# A nanobody meets rice glutaredoxin-S11

Our target is the glutaredoxin domain of monothiol glutaredoxin-S11 from rice, Oryza sativa subsp. japonica. The site spans helices, a short stretch of strand and neighbouring loops, and it mixes aromatic and aliphatic side chains with charges of both signs.

Here is the target: KERLESLVNFSTVMAFIKGTPEEPKCGFSGKLVHILKQEKIPFSSFDILTDDEVRQGLKLLSNWPSYPQLYINGELVGGSDIVMEMHKSGELKKVLSEKGIVA

And here is our starting binder, a nanobody of 119 residues: EVQLVESGGGVVQPGGSLRLSCAASGFTISTYVMYWYRQAAGIERELIASITSSGGTDYVDSVKGRFTISRDNSENTMYLQMNSLRAEDTGLYYCAAASRTRGRVYTYWGQGTLVTVSS

Backbone model:
Amino acid sequence: KERLESLVNFSTVMAFIKGTPEEPKCGFSGKLVHILKQEKIPFSSFDILTDDEVRQGLKLLSNWPSYPQLYINGELVGGSDIVMEMHKSGELKKVLSEKGIVA
Amino acid sequence: EVQLVESGGGVVQPGGSLRLSCAASGFTISTYVMYWYRQAAGIERELIASITSSGGTDYVDSVKGRFTISRDNSENTMYLQMNSLRAEDTGLYYCAAASRTRGRVYTYWGQGTLVTVSS
């Protein structure tokens, strides 16, 4: 539990994905990574396929049963689809600008 | 009271088709991202298809080309058309709805409908 909270707070923008940003193992994870890179958002990531304790534990902590999961300041923002909606509307950039992460 | 109710599950032979429905009450789906998840015995619940409020769709590779997610906002219902069904498609199918409001994600879940693909 404490480890999971430490991981979600590892960086301001923290992504839990299947695979790595260089080689996503799931189309949904790849879409999230693409959005973050396209917007030049600095982020850290964790490959939940490497650690089943994290994979199962974050589902419970967030009450969200699938990946990817994006966290900003330790709070769940959503999965790739919620983030895509935010990207299309301009809300993603607005939220990050308000937190000083991007210009 | 918010409720999502799945229907349309059943037993079907490999290669067959089924159409699942997810009827919403207590809220309107028009501003929600809608999802289908699948849970096979002994496996964690996994996202298989999504449809955004604007109609954009995504699928996991294993169902792409065989399953089609759709929504009918006037009937407040989401659908999953499943074609070319395989034994590995057997499981409980859940619908879900999510929206981000005031910086928080709110979700609603159905109870699931069973799909069994067997000869």
């Amino acid at each position: 539990k404490e480890r999971l909270e430490s991981l979600v707070n590892f960086s301001t923008v923290m992504a839990f994905i299947k695979g790595t940003p260089e080689e996503p193992k799931c189309g949904f994870s790849g879409k999230l990574v693409h959005i973050l890179k396209q917007e030049k958002i600095p982020f850290s990531s964790f490959d939940i396929l490497t650690d089943d304790e994290v994979r199962q534990g974050l589902k419970l902590l967030s009450n969200w049963p699938s990946y990817p999961q994006l966290y900003i300041n330790g709070e769940l923002v959503g999965g790739s689809d919620i983030v895509m909606e935010m990207h299309k509307s301009g809300e993603l950039k607005k939220v990050l600008s308000e937190k000083g992460i991007v210009a | 009271e918010v409720q999502l109710v799945e229907s349309g599950g059943g037993v079907v032979q490999p290669g067959g088709s089924l159409r699942l429905s997810c009827a919403a009450s207590g809220f309107t789906i028009s501003t929600y991202v809608m999802y289908w998840y699948r849970q096979a015995a002994g496996i964690e619940r996994e996202l298989i298809a999504s449809i955004t409020s604007s109609g954009g769709t995504d699928y996991v590779d294993s169902v792409k080309g065989r399953f089609t997610i759709s929504r009918d906002n006037s009937e407040n219902t989401m659908y999953l058309q499943m074609n070319s069904l395989r034994a590995e498609d057997t499981g409980l199918y859940y619908c879900a709805a999510a929206s981000r409001t005031r910086g928080r994600v709110y979700t609603y879940w159905g109870q699931g409908t069973l799909v069994t693909v067997s000869s």

We number sequentially along each chain, without an antibody numbering scheme. Every structure here is predicted, and every verdict on binding is drawn from those predictions, with nothing measured. Each mutant is made from the best design so far, which we call the parent sequence.

## S50Y, T52R and S54H

We begin in CDR2 with S50Y, T52R and S54H, which leave the predicted likelihood of binding about the same. Y50 trades serine's hydrogen bond to target D81 for packing against that residue and target F28. R52 turns a hydrogen bond with target E85 into a salt bridge, but also brings its positive charge near target K88. Position 54 stays peripheral. The gains and costs may simply cancel.

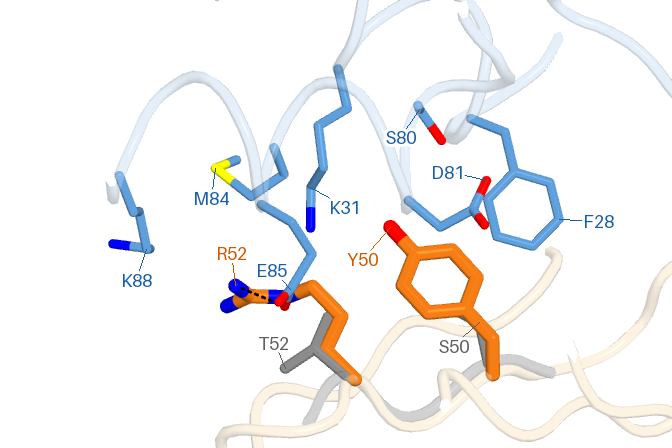
Here are T52R and S50Y, old side chains in gray and new in orange, with target residues including F28, D81, E85 and K88 in blue. Here and below, any dashes link polar atoms that lie close in one sampled model; the text goes by what most predictions agree on, which may be fewer bonds.

## T52G

With T52G alone, the model finds binding about as likely as before. Glycine gives up threonine's hydrogen bond and packing with target E85, which suggests that this parent sequence depends little on them.

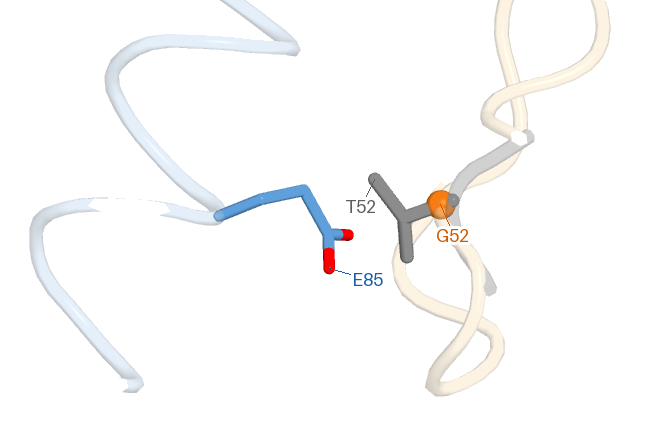
T52G appears beside target E85.

## Y35A, S53N and V105M

The next mutant combines Y35A, S53N and V105M, and by the model it is far less likely to bind. In the parent sequence, Y35 lies against target W64 and D81, S53 hydrogen-bonds to target E85, and V105 also touches target W64. The mutant cannot be placed reliably on the target, so we have no new contacts to read and cannot single out a mutation.

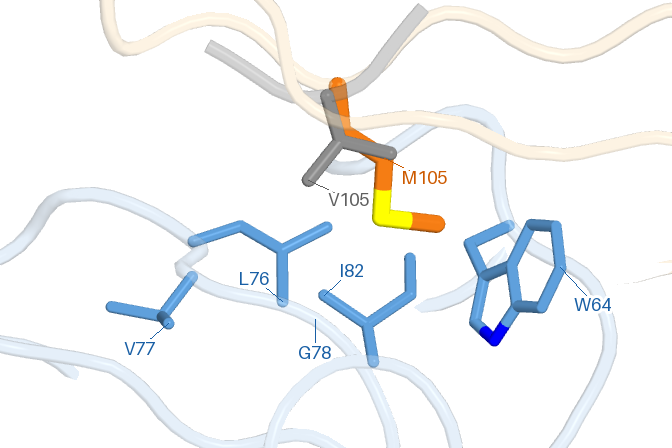
V105M is shown with target W64, L76, V77, G78 and I82.

## T107F

T107F, in CDR3, makes the nanobody more likely to bind, by the model. Threonine touches only target W64, whereas phenylalanine reaches both W64 and P65. An aromatic ring suits the nonpolar faces of tryptophan and proline, so broader packing is a reasonable explanation. Elsewhere, binder R100 gains a hydrogen bond to the backbone of target L76 and loses its salt bridge with target E91. We carry T107F forward.

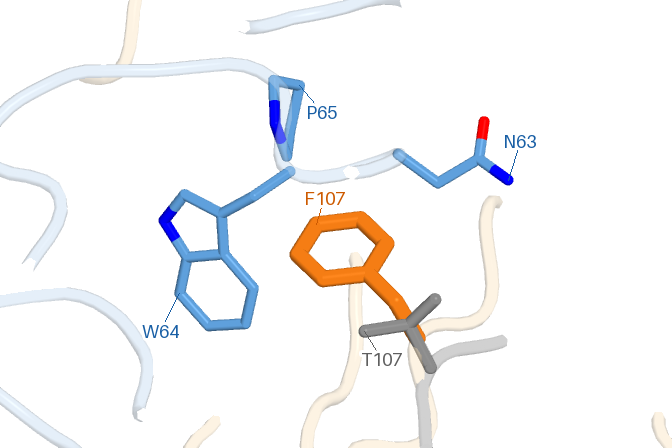
T107F sits beside target N63, W64 and P65.

## S50Y and S53K

Pairing S50Y with S53K slightly lowers the predicted chance of binding. Y50 again exchanges a hydrogen bond for packing on target F28 and D81. S53 holds target E85 through both backbone and side-chain hydrogen bonds, while lysine hardly reaches it, despite the complementary charge. Losing those bonds may be the cost, though the mutations are not separated.

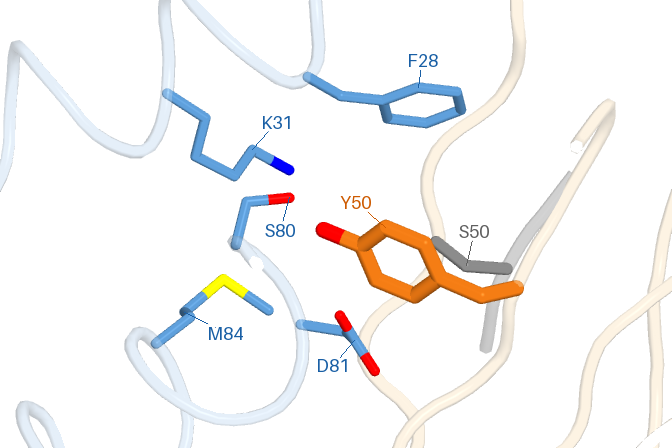
S50Y is drawn among target F28, K31, S80, D81 and M84.

## D58N and V105I

Now take D58N with V105I, a mutant the model considers more likely to bind. Binder D58 has a salt bridge with target K31, but lies close to the like charge of target D81. Neutral asparagine gives up the bridge, avoids that repulsion and hydrogen-bonds to the backbone of target G27, still resting on target F28. Meanwhile, the larger I105 keeps contact with target W64 and extends to target L76. Either mutation could help, and both join the parent sequence.

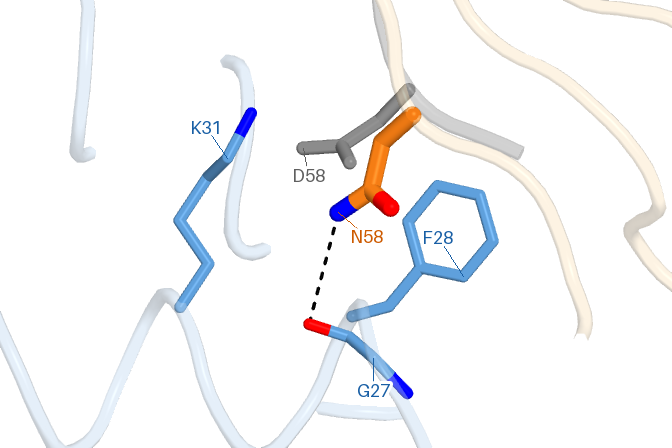
D58N appears with target G27, F28 and K31.

## R100I

After R100I, binding is predicted to be far less likely. This CDR3 arginine hydrogen-bonds to the backbone of target V77 and lies along target V77, I82 and M86. Isoleucine retains only the I82 contact. We can infer that a hydrophobic side chain is not enough here, and that arginine's reach and hydrogen bonding probably matter.

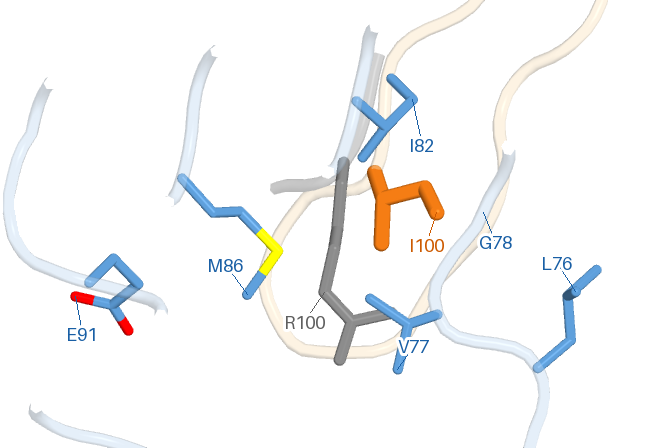
R100I is shown with target residues including V77, I82 and M86.

## T28S and N58D

T28S together with N58D gives a mutant that is less likely to bind, by the model. Binder position 28 makes no lasting contact as either residue. Aspartate at 58 recovers the salt bridge with target K31 but loses the backbone bond to target G27, and binder S50 lets go of target F28 and D81. Since I105 is still present, this suggests that asparagine contributes in its own right, although we cannot exclude an effect of T28S.

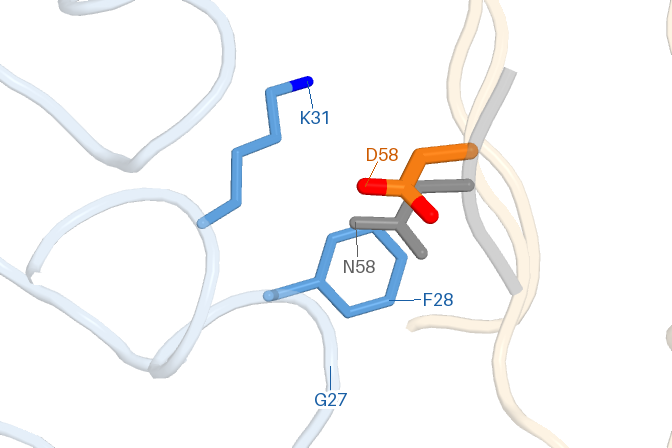
N58D is drawn beside target G27, F28 and K31.

## V33Y and Y35H

In CDR1, V33Y and Y35H reduce the modelled likelihood of binding. Y33 adds target I82 to valine's contacts with target D81 and E85. H35 touches target W64 and hydrogen-bonds to target D81, where tyrosine only packs. However, binder S50 loses its contacts with target F28 and D81, and binder S53 loses its backbone bond to target E85. Perhaps the bulkier residue at 33 unsettles CDR2.

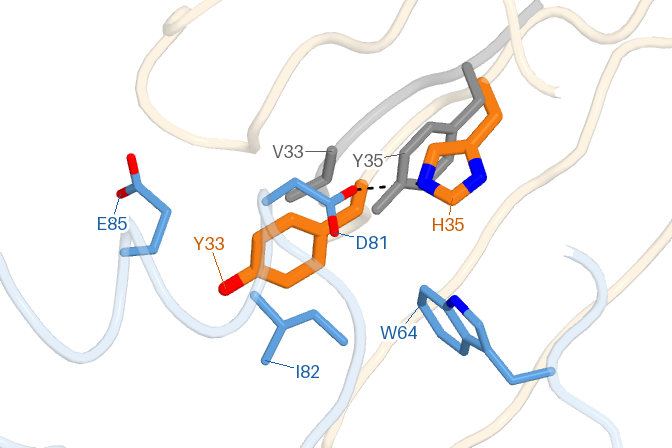
V33Y and Y35H appear with target W64, D81, I82 and E85.

## T52D and N58M

The mutant carrying T52D and N58M comes out less likely to bind in the model. Where T52 packs against target D81 and E85, aspartate forms a salt bridge with target K88 but puts a negative charge beside E85. M58 touches target G27, F28 and K31, yet its side chain cannot donate asparagine's hydrogen bond. Repulsion, the missing bond or both could be responsible.

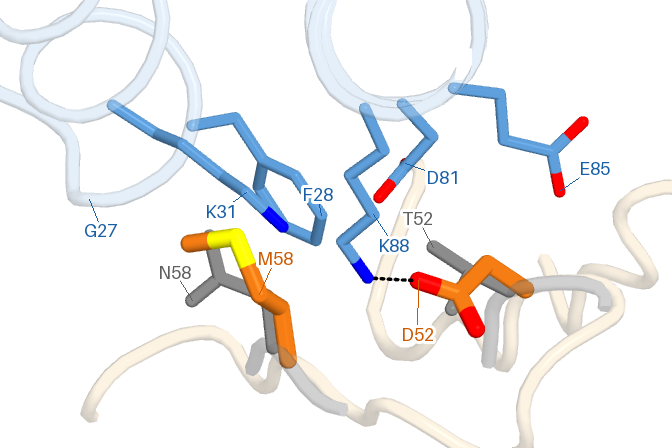
N58M and T52D are shown with target G27, F28, K31, D81, E85 and K88.

## G56D, S99R and T101R

Introducing G56D, S99R and T101R makes binding slightly more likely, by the model. Binder G56 has no steady partner, while aspartate reaches target K88 and forms a salt bridge. Position 99 only grazes target I82 before and after, and position 101 makes no lasting contact. The bridge is the most visible explanation, but no mutant isolates it. All three mutations go forward.

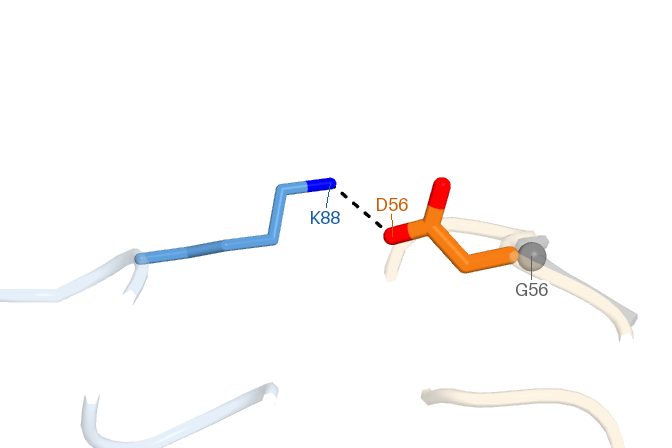
G56D is drawn with target K88.

## N58D, R104G and F107S

With N58D, R104G and F107S, the computed chance of binding falls sharply. Serine at 107 scarcely meets target W64, where phenylalanine covers both W64 and P65. D58 again swaps the bond to target G27 for a salt bridge with target K31. Binder position 104 has no steady contact either way, though glycine could loosen the loop. The losses at 58 and 107 fit what we have seen, but we cannot apportion the damage.

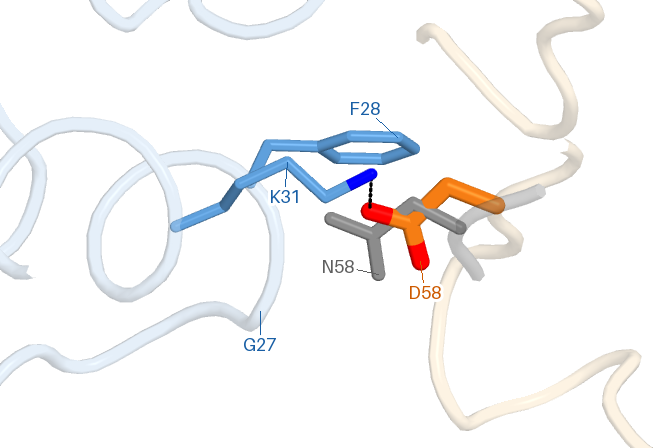
Target G27, F28 and K31 are shown around N58D.

## Y35R

Y35R leaves the nanobody about as likely to bind as the parent sequence, by the model. Tyrosine rests against target D81, while arginine forms a salt bridge with it, touches target W64 and hydrogen-bonds to target S66. Those gains may be offset elsewhere, since binder S50 and R100 lose their hydrogen bonds to target D81 and V77, respectively.

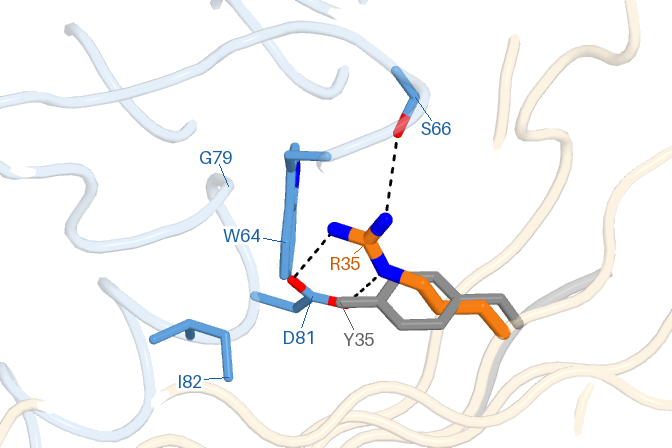
Y35R appears among target W64, S66, G79, D81 and I82.

## Y35I

At the same position, Y35I makes no appreciable difference to the predicted chance of binding. Isoleucine loses the packing on target D81 and finds no steady replacement, so that contact appears dispensable in this parent sequence.

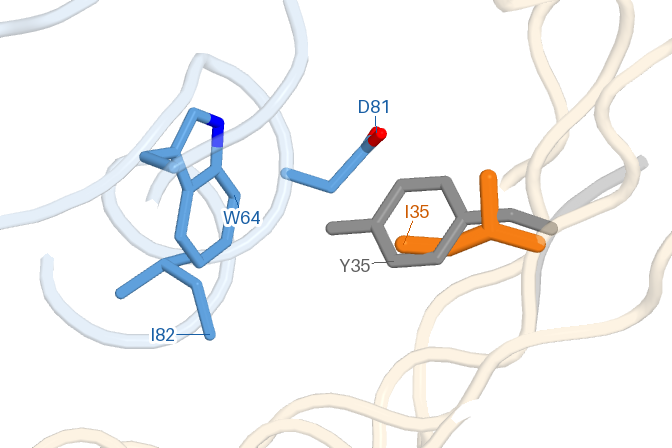
Y35I is shown with target W64, D81 and I82.

## Y35H and Y59L

For Y35H with Y59L, the modelled likelihood of binding is essentially unchanged. Histidine keeps the packing on target D81, adds a hydrogen bond to it and touches target W64, while binder S50 loses its own bond to D81. Binder position 59 only brushes target F28 either way. Because Y35H is tolerated here, V33Y becomes the likelier cause of the earlier decline, although the parent sequences differ.

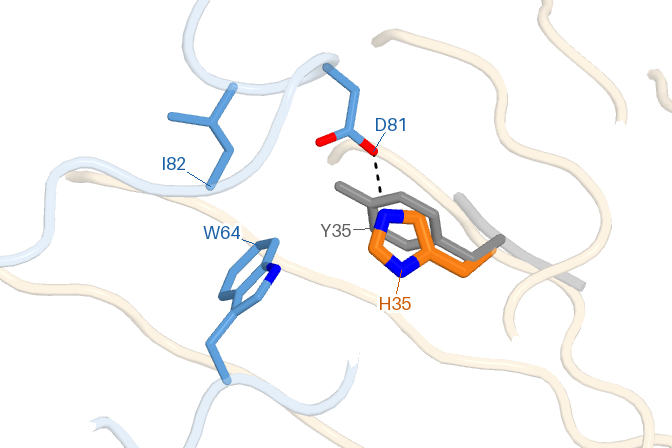
Y35H is drawn beside target W64, D81 and I82.

## T107F, D58N, V105I, G56D, S99R and T101R together

The best design overall carries these six mutations. By the model, it is far more likely to bind than the starting nanobody, and its interface is predicted with confidence.

Here is its sequence: EVQLVESGGGVVQPGGSLRLSCAASGFTISTYVMYWYRQAAGIERELIASITSSGDTNYVDSVKGRFTISRDNSENTMYLQMNSLRAEDTGLYYCAAARRRRGRIYFYWGQGTLVTVSS

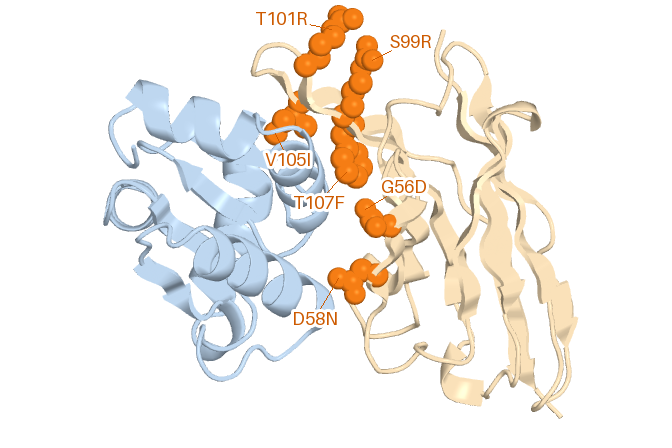
The whole complex shows the target in pale blue and the binder in pale orange, with side chains that differ from the start as orange spheres.

So what does this target want? The predictions favor nonpolar cover over target W64, P65 and L76, with an aromatic ring at binder position 107 and, less certainly, isoleucine at 105. They strongly favor arginine over isoleucine at 100, where it reaches the backbone of target V77. At binder position 58 they lean toward a neutral hydrogen-bond donor for target G27, and more tentatively toward serine at 53 for target E85 and an acid at 56 for target K88.

The framework also carries part of the predicted interface, though no mutant tests it. Binder E44 and E46 pair with target K18, R55 and K59 between them, binder Y37 and W109 meet target P65, and binder L47 and V60 cover target F28.

Binder position 35 accepts several sizeable side chains, and 52 tolerates glycine in the starting design. The predictions argue against shortening R100 and, from combined mutants, against shrinking F107, adding bulk at 33 or placing an acid at 52 or 58. Above all, they favor new contacts that leave the important existing ones in place.